Successive substitutions in a minibinder against a MerR family regulator

The target is a MerR family transcriptional regulator from Actinomycetes, possibly a single domain of the protein.

Target sequence: MDYLTISSVAKQTGLSPDTLRWYEREGVLPPTQRTSSGQRVYDEKTIKLVTLVARLRRTGMPVAQTRKFLNLFAEGAASHGQRMALLEEHKQRVQNQIDQLQDDLGAIQAKIDHYAELIEQGLDCNNQLIIDETILEQQRKLS

Starting binder sequence: GDDDGGEDEAASLFHIGFRVFLARERAAAGIDDDDDDDFFYDRMHDEFRRIAAEDPDEFMSYVRQ

Here is the predicted structure of the unmutated complex.
Amino acid sequence: MDYLTISSVAKQTGLSPDTLRWYEREGVLPPTQRTSSGQRVYDEKTIKLVTLVARLRRTGMPVAQTRKFLNLFAEGAASHGQRMALLEEHKQRVQNQIDQLQDDLGAIQAKIDHYAELIEQGLDCNNQLIIDETILEQQRKLS
Amino acid sequence: GDDDGGEDEAASLFHIGFRVFLARERAAAGIDDDDDDDFFYDRMHDEFRRIAAEDPDEFMSYVRQ
Repeated sequence: MDYLTISSVAKQTGLSPDTLRWYEREGVLPPTQRTSSGQRVYDEKTIKLVTLVARLRRTGMPVAQTRKFLNLFAEGAASHGQRMALLEEHKQRVQNQIDQLQDDLGAIQAKIDHYAELIEQGLDCNNQLIIDETILEQQRKLS
Repeated sequence: GDDDGGEDEAASLFHIGFRVFLARERAAAGIDDDDDDDFFYDRMHDEFRRIAAEDPDEFMSYVRQ
């Protein structure tokens, strides 16, 4: 059975070692196995669970809800529906965030297109032709 | 997403204070972050939980920046 150290798991998951230690102490992760010197080591099953928890946390699932999801694992198959329902609820929150970001990106693109048109036509912000050659030259600079 | 939910560990007073406490205890013990020990971390967590339960004024001294 392959074991990873806390620093290796931290690198794989994007969490810090102290976040992993904190999560264990707060019941967001199950207790991990320890070496004889007391260092945390992670088996494959635990690494998969840490990876899932990292994804849920990174996408904004609150700690209390993440702990609730983890606690349902102790119920085995009986909690599959509850776990699915929690993930469905979280998925919807993430989708709403994606939709908002997509709307914002569209607005940013529209502004870029507007400036590209003004520059192409040599117009100021009032759609008036720019006569000053210094301003026209400067308008086309991207830095 | 904002991760400032009511029980998010980043926002809890205990977590805020513990990070300060742990950093100070590591400095006092001569431990830098690369040499940190899981045993030391666990002992400091247990100690800070005791402080939070038994000495609210000391606890809040770590929470206040």

All structures and binding outcomes here are computed predictions, not measurements.

When D8S+R26L+D46G is modeled, the complex is destabilized. In the starting binder, D8 grazes target V63, while R26 and D46 form salt bridges with target D18 and R25, respectively. Leucine and glycine cannot supply those charges, which may be why the candidate finds no reliable pose, although the effects of the substitutions cannot be separated. The starting design remains the incumbent.

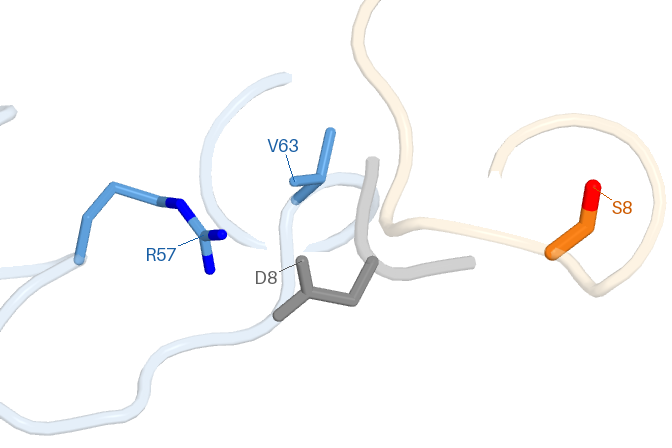
D8S near target R57 and V63, overlaid on the earlier pose, with the old side chain gray, the new one orange and target residues blue. Dashes in these pictures mark polar contacts in a single prediction; the description keeps to bonds found in a majority of the models.

As for D8S+D42N, the binder is predicted to end up binding worse. Binder D42 pairs with target R34 and R40, and asparagine keeps its shape but removes its charge. No dependable pose emerges. Lost attraction to the arginines is a plausible cause, but D8S is again present and could contribute. Neither substitution is kept.

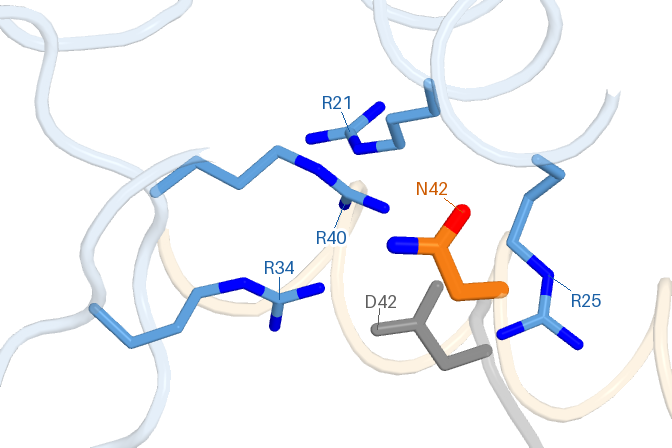
D42N overlaid on the earlier pose, with target R21, R25, R34 and R40.

With F39V, affinity for the target is expected to increase. The phenylalanine, in the binder's second helix, only brushes target G38, whereas valine packs against it. Glycine has no side chain, so a compact neighbor may settle against its backbone more easily than a large ring can. This candidate becomes the incumbent.

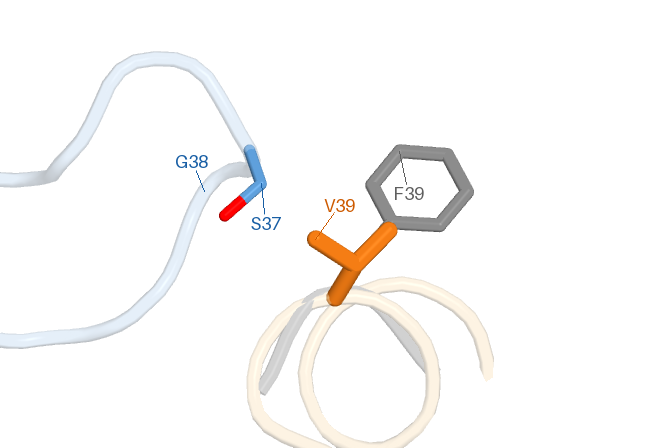
F39V beside target S37 and G38.

The F18V variant is likely to bind about as well as the incumbent. F18, in the binder's first helix, rests against target W22. Valine hardly reaches that tryptophan, and binder F14 and H45 also lose their packing against it. The contacts do not explain why these losses cost so little. F18 stays.

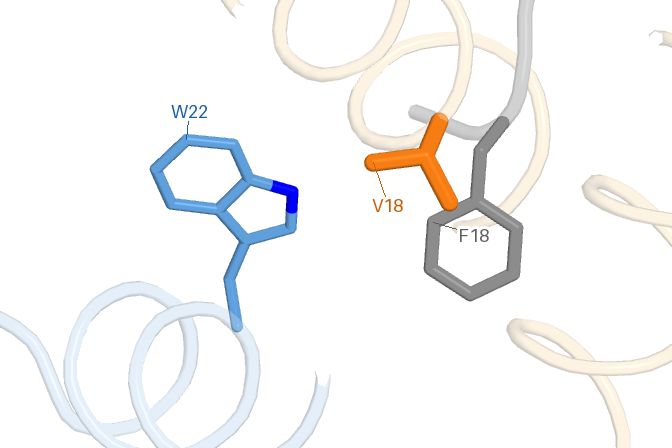
F18V beside target W22.

The R26E variant is predicted to bind worse. Binder R26 forms a salt bridge with target D18, though it also lies near the like charge of target R21. Glutamate might seem a partner for that arginine, but it makes no lasting contact. The bridge to D18 appears to be worth more than relief from the repulsion, and R26 is retained.

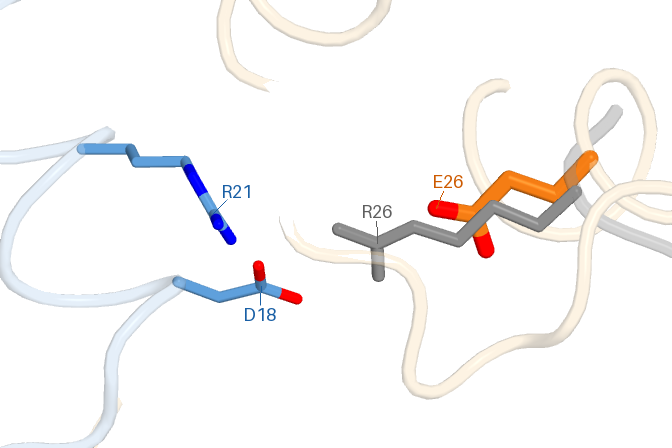
R26E with target D18 and R21.

Engineered into the incumbent, A11F+H15Q is predicted to tighten binding. Binder A11 has no stable contact, but phenylalanine reaches target W22, Y23, E26, V28 and V63. Binder Q15 lies against W22, as the histidine did. Nearby, binder E7 now packs against target A64, and binder D8 against V63, to whose backbone it also hydrogen bonds. Covering a largely nonpolar patch with a ring is an attractive explanation, though neither substitution is tested alone. Both are carried forward.

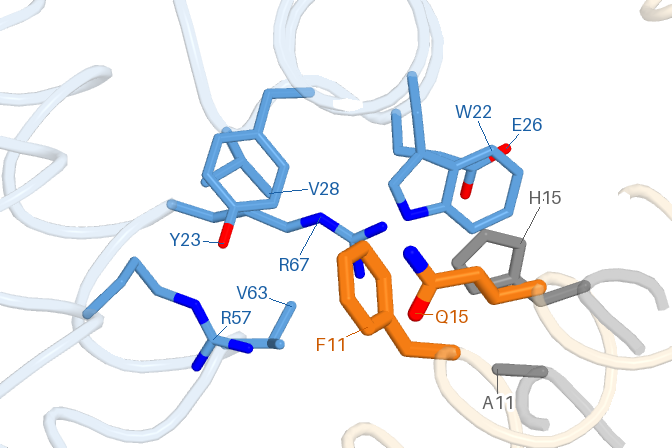
A11F+H15Q with target W22, Y23, E26, V28, R57, V63 and R67.

When F18D+D46N is modeled, the complex is severely destabilized and has no credible pose. The first substitution puts a charge where the binder packs against target W22, and the second neutralizes a partner of target R25. Since valine is tolerated at binder position 18, losing the ring seems an insufficient explanation. The new charge, the lost salt bridge or both may be responsible. The incumbent stands.

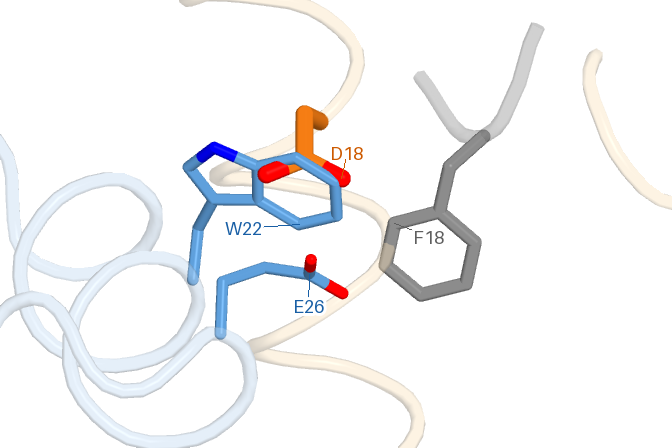
F18D overlaid on the earlier pose, with target W22 and E26.

As for F14L+D36M+E54D, the binder is expected to bind better. Its L14 packs against target W22 as phenylalanine did. M36, in a binder loop, skims target R21 and Q39 much like the aspartate it replaces, and binder position 54 makes no persistent contact with either side chain. These contacts do not account for the gain. All three substitutions enter the incumbent.

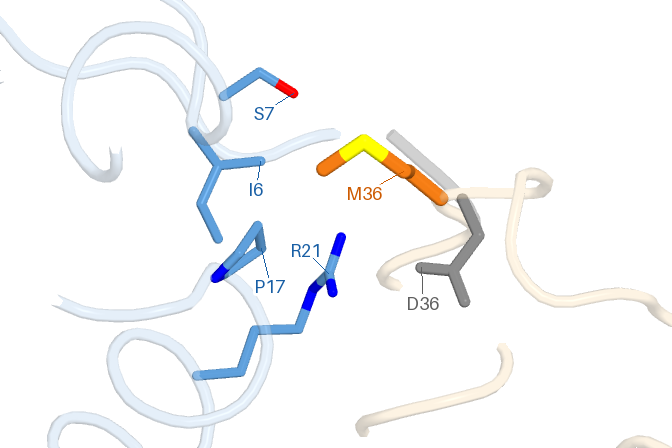
D36M with target I6, S7, P17 and R21.

With F18W+D42F, predicted affinity falls sharply. In the incumbent, D42 packs against target R25 and forms salt bridges with R25, R34 and R40. Phenylalanine puts an uncharged ring among these arginines, while tryptophan at binder position 18 may crowd target W22. Either could explain why the candidate cannot be placed reliably, and both are discarded.

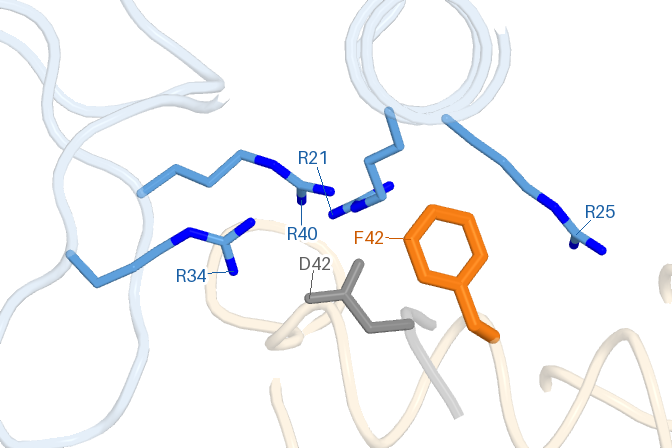
D42F with target R21, R25, R34 and R40.

The Y41F+A53R variant is likely to bind about as avidly as the incumbent. Binder Y41 packs against target D18 and R21 and hydrogen bonds to the backbone of D18 and W22. Phenylalanine gives up those bonds but extends the packing to target W22 and R25, perhaps an even trade. Binder position 53 stays clear of the target, and binder D34 comes near the like charge of target D18. The incumbent is unchanged.

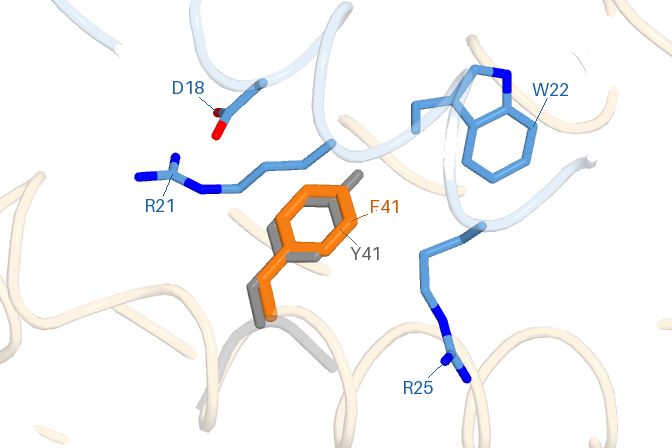
Y41F with target D18, R21, W22 and R25.

The F11N+H45W variant is expected to bind far worse. The small, polar asparagine abandons the patch covered by binder F11 and only grazes target E26. Binder H45 packs against target W22 and R25 and hydrogen bonds to R25 and E26, but tryptophan keeps only the packing with R25. Binder E7 also loses target A64 and R67, and binder D8 its salt bridge to target R57. New contacts from binder D34 to target P17 and binder D35 to target T5 suggest a shifted pose, and evidently do not compensate. The pair is dropped.

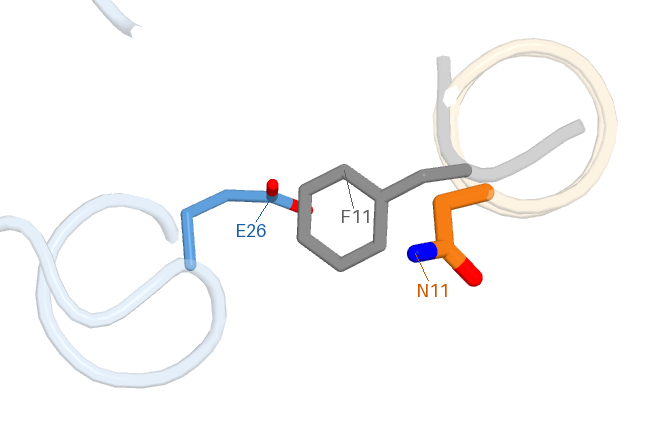
F11N near target E26, with the old binder overlaid on the new pose.

Engineered into the incumbent, M36Y+Y41W+D42F is predicted to loosen binding greatly, leaving no convincing pose. Binder M36 makes only glancing contact, so the other sites are likelier suspects. Tryptophan may be too bulky for the space that Y41 occupies against target D18 and R21, and D42F again removes the charge facing the target's arginines. None is adopted.

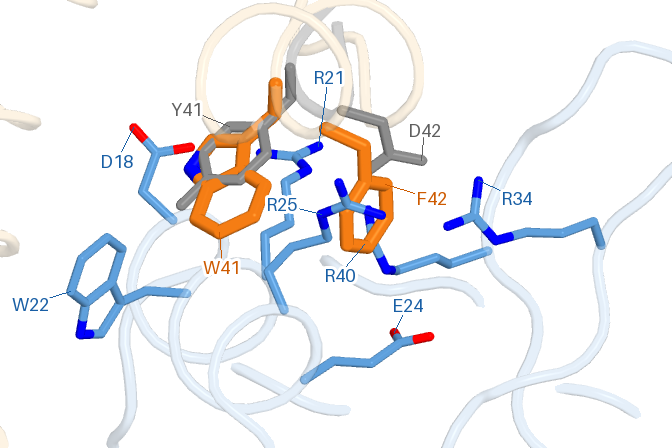
Y41W+D42F overlaid on the earlier pose, with target D18, R21, W22, E24, R25, R34 and R40.

When F11Y+Y41I+H45D is modeled, the complex is strongly destabilized and its arrangement becomes uncertain. Tyrosine adds a hydroxyl at the largely nonpolar patch around target V28 and V63. Isoleucine replaces the flat ring at binder position 41 with a branched chain, and aspartate brings a negative charge to position 45, near target E26. Any of these could be harmful, so the incumbent keeps its residues.

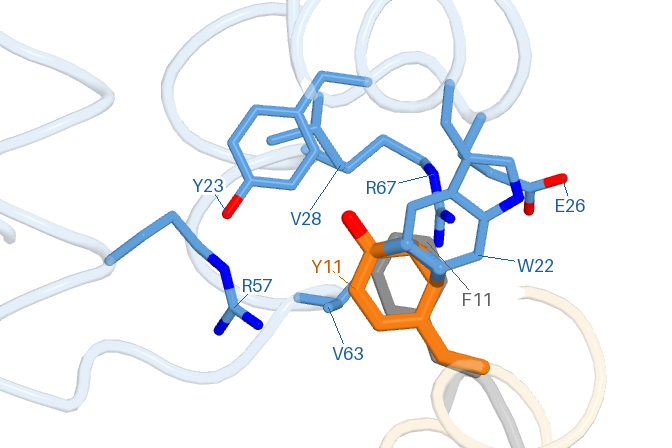
F11Y with target W22, Y23, E26, V28, R57, V63 and R67.

As for Y41E+D46R+R49Q, the binder is predicted to bind much worse, with no trustworthy pose. Glutamate replaces the ring beside target D18 with a like charge. Arginine at binder position 46 turns a salt bridge with target R25 into a probable repulsion, and glutamine removes the charge with which binder R49 pairs with target E26. The charge match seems to suffer at each site, and the candidate is set aside.

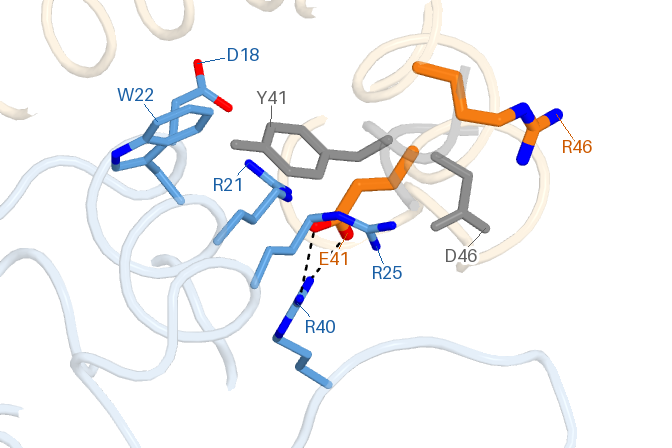
Y41E+D46R with target D18, R21, W22, R25 and R40.

With Y41F alone, affinity is expected to stay put. Phenylalanine again exchanges the backbone hydrogen bonds for packing that spans target D18, R21, W22 and R25. Without A53R, the result shows more directly that the hydroxyl is dispensable in the model. With nothing gained, Y41 remains.

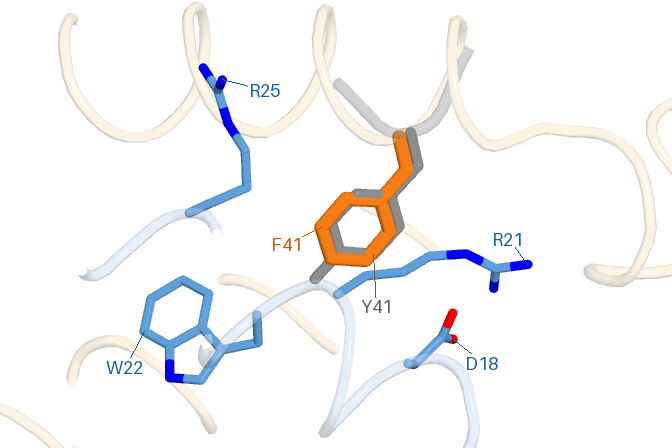
Y41F on its own, with target D18, R21, W22 and R25.

The E25A variant is likely to bind about as well as the incumbent. Neither side chain at this position in the binder's first helix engages the target. A salt bridge appears between binder D37 and target R21 but brings no evident benefit, and the substitution is not kept.

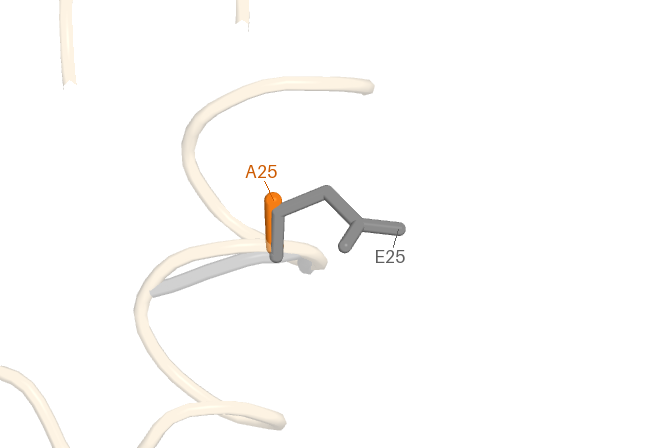
E25A, with no target residue close enough to be drawn.

The best design is therefore the incumbent carrying A11F+F14L+H15Q+D36M+F39V+E54D. It is predicted to bind far better than the starting design, and its interface is modeled with confidence.

Final binder sequence: GDDDGGEDEAFSLLQIGFRVFLARERAAAGIDDDDMDDVFYDRMHDEFRRIAADDPDEFMSYVRQ

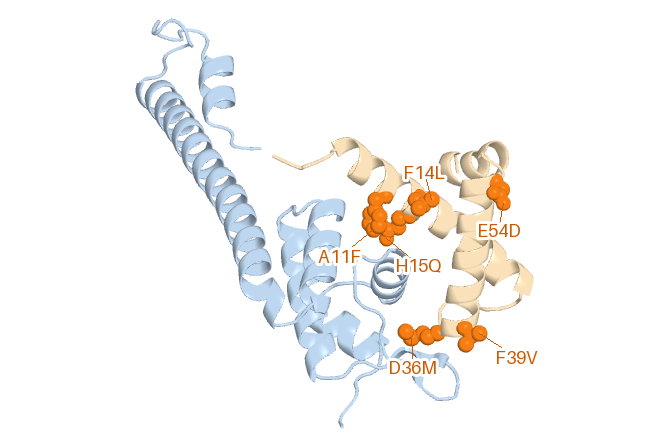
The final complex, with the target pale blue, the binder pale orange and side chains that differ from the start as orange spheres.

The predictions favor a binder that covers target W22 and matches the charges around it. On the binder's first helix, this means phenylalanine at position 11, reaching toward target Y23, V28 and V63, with L14, Q15 and F18 against W22. Valine also serves at 18. Binder E7 and D8 extend the interface to target R67 and R57, and binder position 26 favors a positive charge opposite target D18.

On the second helix, the favored designs keep acidic D38, D42 and D46 facing target R21, R25, R34 and R40, with binder H45 and R49 engaging target E26. Binder position 39 prefers compact valine to phenylalanine against target G38, and position 41 accepts tyrosine or phenylalanine.

The predictions argue most directly against reversing the charge at binder position 26. They also discourage removing the acids at 42 and 46, putting charge or extra bulk at 18 or 41, and replacing F11 or H45, although those warnings rest on combined substitutions whose individual costs are unknown.